# Binding a DUF1273 family protein, one replacement at a time

An arginine in a loop of the target, a DUF1273 family protein from Eubacteriales, meets two helices of an 86-residue minibinder. All structures and binding changes described here are computed, not measured.

Target sequence: MRRNACCFTGHRAVAPADRAPLQTALLREVQALYARGVTAFYAGGARGFDTLAAEAVLRARETLPVALHLLLPCRDQCRSWPPGDRLRYAEILRRADSVRYIEAAYTADCMRRRNDALVAAAGYCVCYLQHDRGGTAYTVRRARAAGLEIIHLMTADPVQTALPGAE

Starting binder: MSKKVKELALQGLKIMGKNKDDEDKMNLAIHKFSIDYVFKQLSDEEYEVFSNFMDYLLDNLDEIKEQGFTDKTFDKFLESFLKFEQ

Modelled complex:
């Protein structure tokens, strides 16, 4: 477990209303983790939360000695993405401090293997989890079992996210 | 959402159903469907909507499994998605 490193996990679908608050929360959390000794930030490169997280690290890097490390499932993950998302991804790749590919091509298990590599690289996991099931929830459970400190953005408890209007 | 995007997304939901027991294979199947079949049929704006909706469905996979991969489930999640995108 690496106490100088943080990974990110979250949903690919991010509501438009959540995007600006998440950007603010991500930047604040990167700054707070830096104050605790975290300098290495690992992102998975997916659409949605991962993209916002990578951009927040790059923004924080303008004033803090933090690094963005990309752990990507494969070289061609973005082939199915809309053109605008592909351009955004290309900029993140260009600016990242390091890039590592789990596989050369998109395979059935490349996403799971990338997520395992994210958990293995870090001592903190910053997550955006709206539901206690699915791939993001699985990664958070793996991170918790490995002893990572879990930091929830915008939802601290999946049960509370099931109560519309309570948040 | 255009009629064509809805038709293609429904096909996507049925592909998810065919792969319901293996989420990694499901993601791969949707990736290939999007590249090989859908992209050439839609404008860039339409493809963005399609891609966003498929990601929304994949993020809600466990609830979809409980309700079934049917036209009725599709209509419910389409309505939910349109509210989500507001």
């Amino acid at each position: 477990m690496r106490r100088n490193a943080c990974c990110f996990t979250g949903h690919r679908a991010v509501a438009p209303a959540d995007r600006a608050p998440l950007q603010t929360a991500l930047l604040r959390e990167v700054q707070a983790l830096y104050a605790r000794g975290v300098t290495a930030f690992y992102a998975g490169g997916a659409r949605g939360f991962d993209t916002l997280a990578a951009e927040a690290v790059l923004r924080a890097r303008e004033t803090l000695p933090v690094a963005l490390h990309l752990l990507l499932p494969c070289r061609d993950q973005c082939r199915s993405w809309p053109p605008g998302d592909r351009l955004r991804y290309a900029e993140i790749l260009r600016r990242a401090d390091s890039v590592r590919y789990i596989e050369a091509a998109y395979t059935a298990d490349c996403m799971r293997r990338r997520n395992d590599a994210l958990v293995a690289a870090a001592g903190y996991c910053v997550c955006y989890l709206q539901h206690d099931r699915g791939g993001t929830a699985y990664t958070v459970r793996r991170a918790r079992a490995a002893g990572l400190e879990i930091i929830h953005l915008m939802t601290a408890d999946p049960v509370q996210t099931a109560l519309p209007g309570a948040e | 959402m255009s009629k064509k995007v809805k038709e293609l997304a429904l096909q996507g939901l049925k592909i998810m159903g065919k792969n319901k027991d293996d989420e990694d294979k499901m993601n791969l199947a949707i990736h290939k469907f999007s590249i090989d079949y859908v992209f050439k049929q839609l404008s860039d704006e339409e493809y963005e909507v399609f891609s966003n909706f498929m990601d929304y469905l994949l993020d809600n996979l466990d609830e979809i499994k409980e309700q079934g991969f049917t036209d009725k489930t599709f209509d419910k999640f389409l309505e939910s998605f349109l509210k989500f995108e507001q």

Each design makes one replacement in the incumbent, the best binder so far.

## Around the target's loops

True or false: the Glu48Asp design binds less tightly than the starting binder.

Prediction: False; binding is roughly equal. Glu48, in binder helix 3, rests against target Pro82, near the like charge of Asp85. The shorter aspartate keeps the proline contact and avoids that charge, to no evident benefit. Glu48 stays.

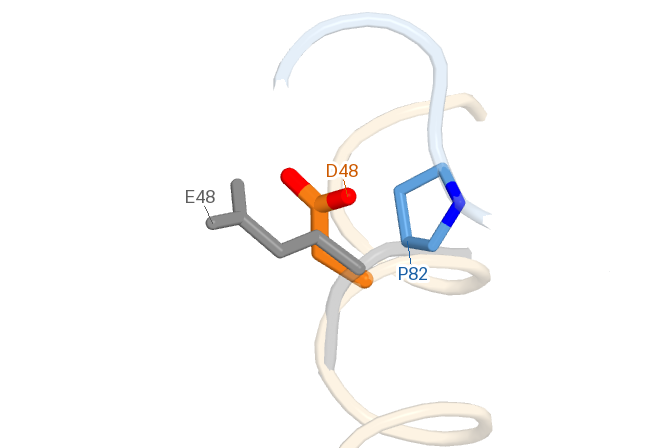
Glu48Asp, with the old side chain in gray, the new one in orange and target Pro82 in blue. Throughout, dashed lines are the polar contacts of just the one model drawn; the text counts only contacts that most of the models share.

What is the expected binding outcome of Phe84Leu?

Prediction: Greatly diminished binding. Phe84, in binder helix 4, covers target Ala13, Val14 and Ala15, whereas leucine only grazes Ala15 and Pro16. A flat ring probably fits this loop better than a branched side chain. A new hydrogen bond from binder Asn60 to target His131 does not compensate, and Phe84 stays.

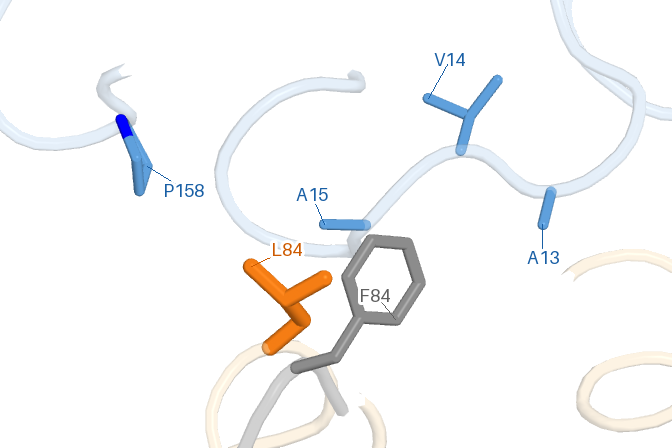
Phe84Leu beside target Ala13, Val14 and Ala15.

Any binding penalty from Tyr47Glu?

Prediction: Yes, a large one. Tyr47, in binder helix 3, lies against target Ser80 and Pro82 and hydrogen-bonds to the Ser80 backbone. The glutamate design cannot be placed reliably, so its contacts are unknown. The starting binder may depend on this tyrosine to settle into place, and it is kept.

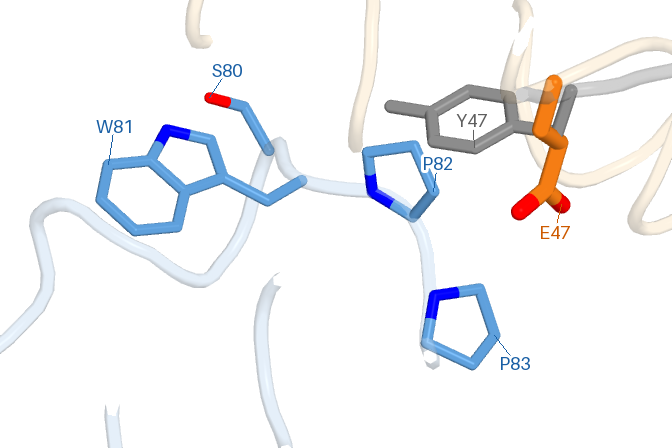
Tyr47Glu beside target Ser80, Trp81, Pro82 and Pro83.

Is binding preserved in the Asp24Leu design?

Prediction: No, it is sharply reduced. Asp24, in binder helix 2, touches target Ala108 and Asp109 and forms a salt bridge with Arg112. Leucine yields no trustworthy arrangement of the complex. Its greasy bulk may be unwelcome at this polar spot, and it is not adopted.

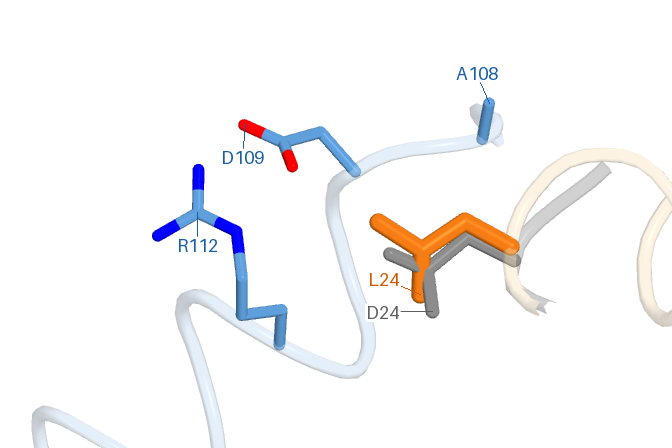
Asp24Leu beside target Ala108, Asp109 and Arg112.

## Binder helix 4 and the helix 2 face

If you tried Phe77Trp, what outcome for binding would you anticipate?

Prediction: An improvement. Neither ring, in binder helix 4, makes a lasting contact with the target, and binder Asp24 loses touch with target Asp109. The contacts do not explain the gain, though the larger ring might support the binder's own fold. This design becomes the incumbent.

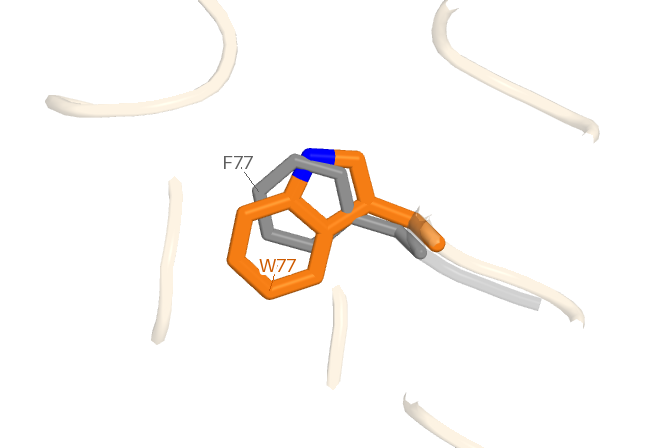
Phe77Trp, with no target residue near enough to be drawn.

Does the Phe39Gln design show enhanced affinity over the incumbent?

Prediction: Yes, enhanced. Phe39, in binder helix 2, merely brushes target Arg86. Glutamine hydrogen-bonds to the backbone of target Arg79, suggesting that an amide suits this polar patch better than a nonpolar ring. Binder Asp24 and Asp44 also pick up contacts with target Asp109 and Pro83, respectively. Gln39 joins Trp77 in the incumbent.

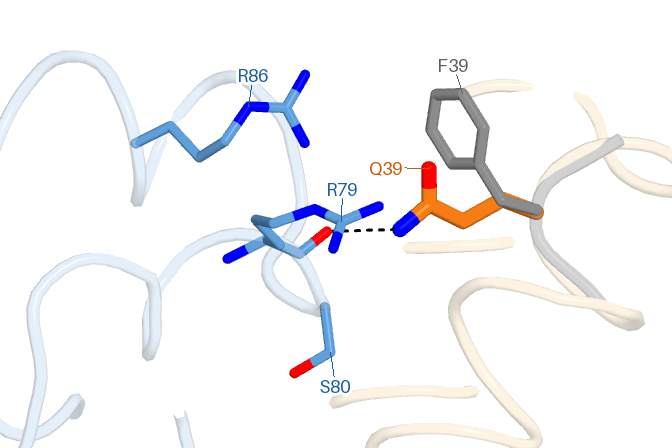
Phe39Gln beside target Arg79, Ser80 and Arg86.

True or false: the Asp24Gly design binds less tightly than the incumbent.

Prediction: False; it binds more tightly. Glycine gives up the salt bridge to target Arg112 and the Asp109 contact, and hardly reaches Ala108. Binder Asn27 trades its hydrogen bond to target Arg12 for contact with Tyr106, while binder Leu28 leaves target Ala108. Given the leucine result, a lack of bulk here may matter more than charge, perhaps letting helix 2 settle differently. Gly24 is carried forward.

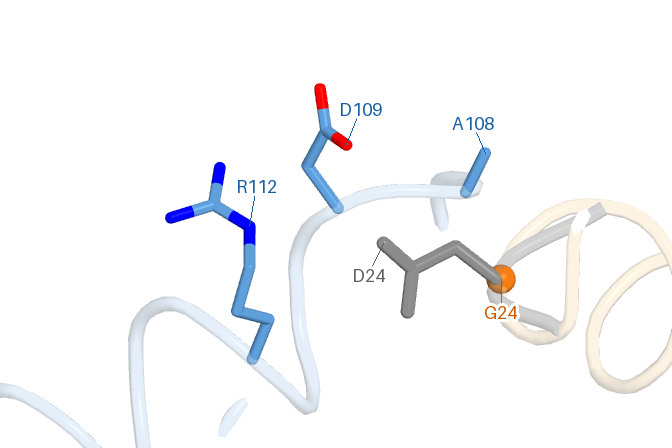
Asp24Gly beside target Ala108, Asp109 and Arg112.

## Around target Arg12, Arg47 and Tyr106

What should Asp55Tyr do to binding?

Prediction: Probably leave it unchanged. Asp55, in binder helix 3, touches target Arg12 and forms a salt bridge with Arg47. Tyrosine gives up the charge but lies against both arginines and target Trp81, hydrogen-bonding to the latter. Elsewhere, hydrogen bonds to both arginines appear, while binder Asp59 loses a salt bridge to Arg12 and binder Tyr56 leaves target Ala13. Gains and losses may cancel, and the incumbent stands.

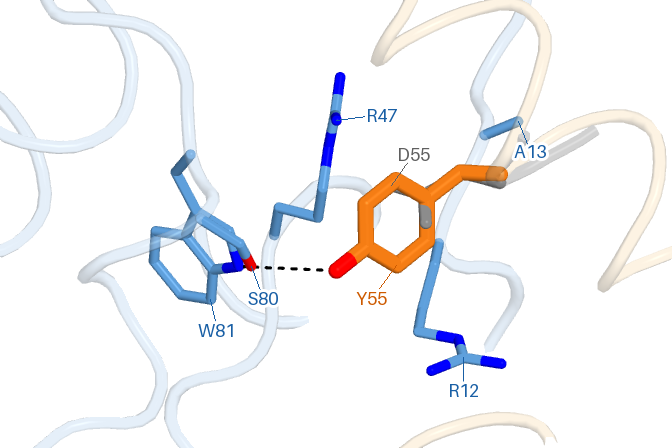
Asp55Tyr beside target Arg12, Arg47 and Trp81.

Any binding penalty from Asn27His?

Prediction: None, and no bonus either. Asn27, in binder helix 2, rests on target Tyr106; histidine only skims Tyr106 and Arg12. Binder Asp59 again loses its salt bridge. Neither contact appears decisive, and Asn27 stays.

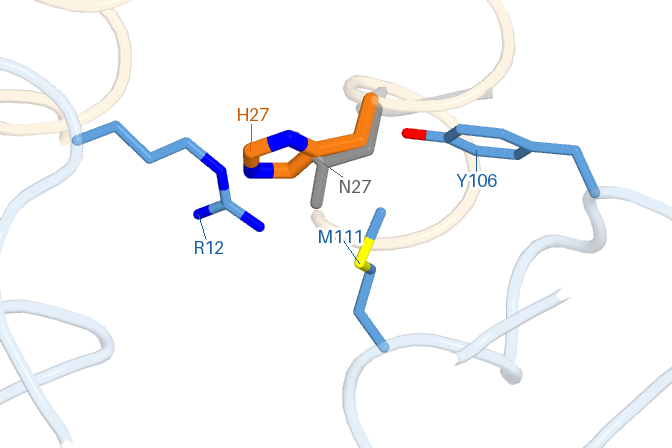
Asn27His beside target Arg12, Tyr106 and Met111.

Is binding preserved in the Asp55Leu design?

Prediction: Yes, essentially preserved. Leucine cannot form the salt bridge, but it touches target Arg12 and Arg47, whose long side chains offer nonpolar surface as well as charge. Binder Asn27 leaves target Tyr106 to hydrogen-bond with Arg12, and binder Ser51 gains a hydrogen bond to Arg47, possibly compensating. Leucine is not adopted.

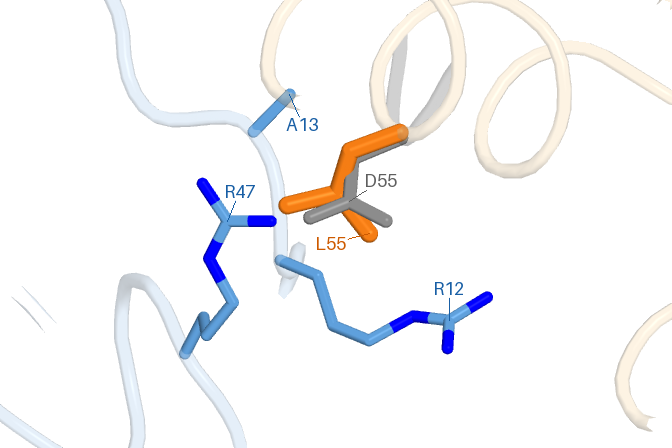
Asp55Leu beside target Arg12, Ala13 and Arg47.

If you tried Asp55Glu, what would you anticipate for binding?

Prediction: Essentially no change. The longer acid forms salt bridges with both target Arg12 and Arg47, and binder Ser51 gains a hydrogen bond to Arg47. However, binder Asp59 loses its bridge to Arg12, so one acid may simply take over from another. Asp55 remains.

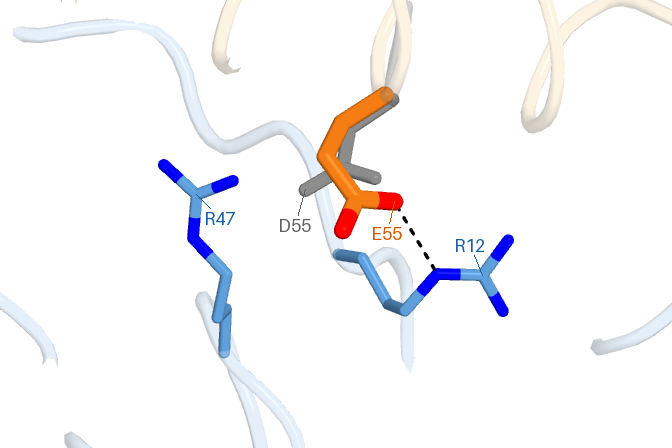
Asp55Glu beside target Arg12 and Arg47.

Does the Lys25Phe design show enhanced affinity over the incumbent?

Prediction: No, comparable. Lys25, in binder helix 2, scarcely reaches target Ala108, while phenylalanine sits against it. An alanine probably offers too little surface to reward the ring, and Lys25 stays.

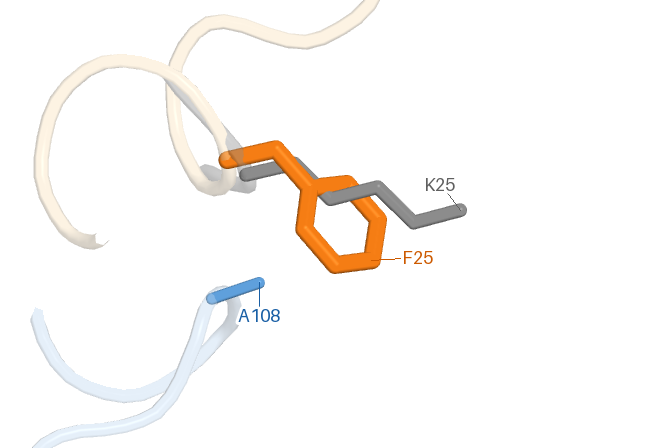
Lys25Phe beside target Ala108.

## Along the target's backbone

True or false: the Asp59Gln design binds less tightly than the incumbent.

Prediction: False; binding is about equal. Asp59, in binder helix 3, touches target His11, pairs with the charge of Arg12 and hydrogen-bonds to the backbone of Arg12 and Ala13. Glutamine lets go of Arg12 but keeps the His11 contact and the Ala13 bond. Binder Asp55 gains a salt bridge to Arg12, which may cover the loss. The incumbent is unchanged.

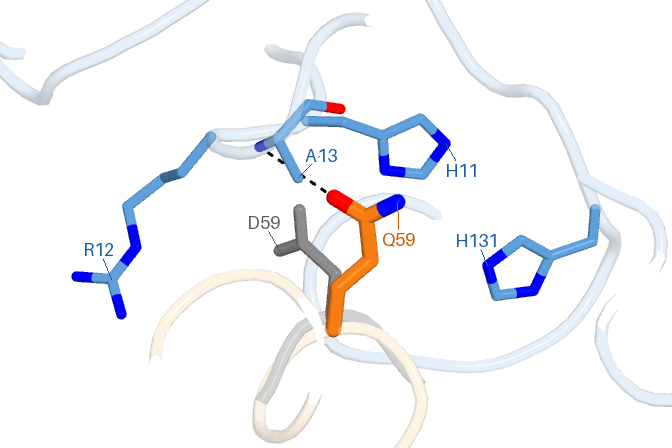
Asp59Gln beside target His11, Arg12 and Ala13.

What is the expected binding outcome of Phe84His?

Prediction: Probably unchanged binding. Like phenylalanine, histidine covers target Ala13, Val14 and Ala15, and it adds a hydrogen bond to the Ala15 backbone. Set beside the leucine result, this suggests that ring shape matters more than greasiness. Phe84 is retained.

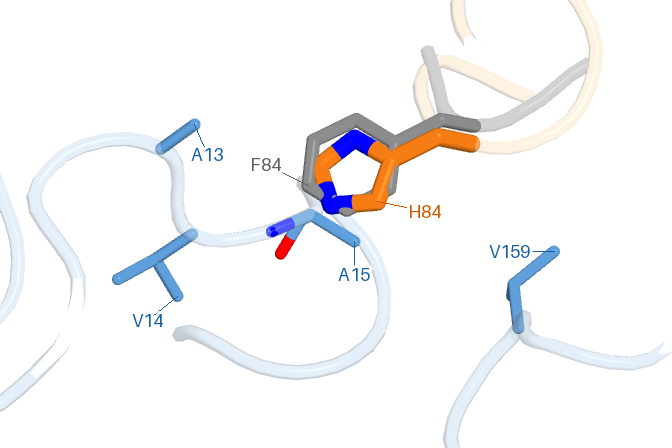
Phe84His beside target Ala13, Val14 and Ala15.

Any binding penalty from Tyr47Glu in the present incumbent?

Prediction: None, nor any bonus. Glutamate keeps contact with target Pro82 but loses tyrosine's hold on Ser80. Binder Ser34 now touches Ser80, while binder Asp59 loses its packing and salt bridge with target Arg12. Trp77, Gln39 and Gly24 may steady the complex enough to tolerate a formerly costly replacement, though none can be singled out. Tyr47 stays.

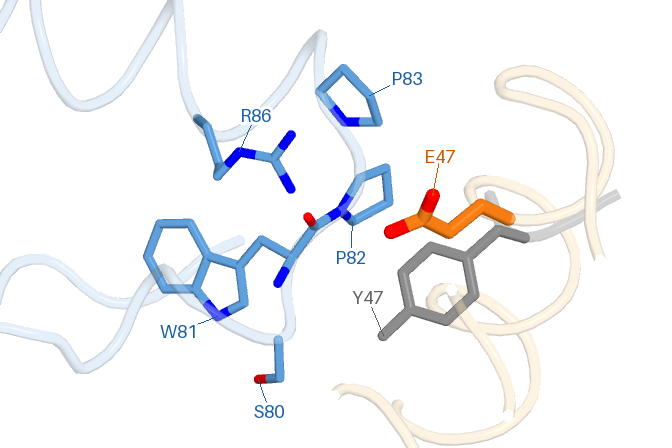
Tyr47Glu beside target Ser80, Pro82 and Arg86.

## The whole interface

The best design combines Asp24Gly, Phe39Gln and Phe77Trp. Its interface is modelled with confidence, and it is predicted to bind far better than the start.

Final binder: MSKKVKELALQGLKIMGKNKDDEGKMNLAIHKFSIDYVQKQLSDEEYEVFSNFMDYLLDNLDEIKEQGFTDKTFDKWLESFLKFEQ

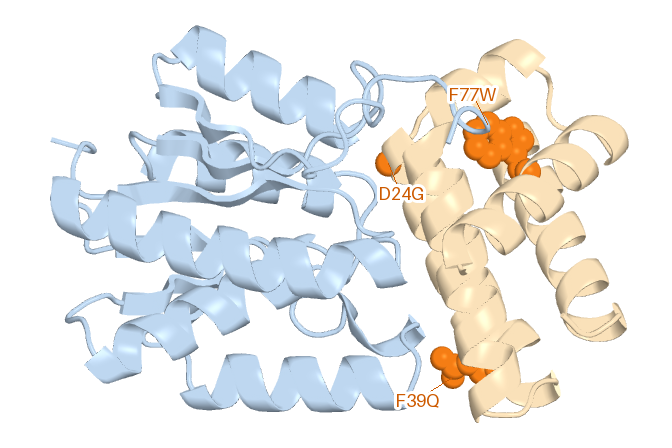
The final complex, with the target in pale blue, the binder in pale orange and side chains that differ from the start as orange spheres.

Binder helices 2 and 3 carry most of the modelled interface. Leu28, His31 and Ile35 cover the target's Tyr106 and Ser80 region, while Asn52, Asp55 and Asp59 engage target Arg47 and Arg12, and binder Glu66 pairs with target Arg133.

In the binder, the predictions favor a flat ring at 84, a hydrogen-bonding amide at 39, glycine at 24 and tryptophan at 77, which lacks steady target contact. Tyrosine is the safer choice at 47. Position 55 accepts acidic, aliphatic or aromatic side chains, and the replacements tried at 25, 27, 48 and 59 make little difference. The predictions argue against leucine at 24 or 84, and against assuming that a replacement tolerated in one binder, such as Tyr47Glu, will be tolerated in another.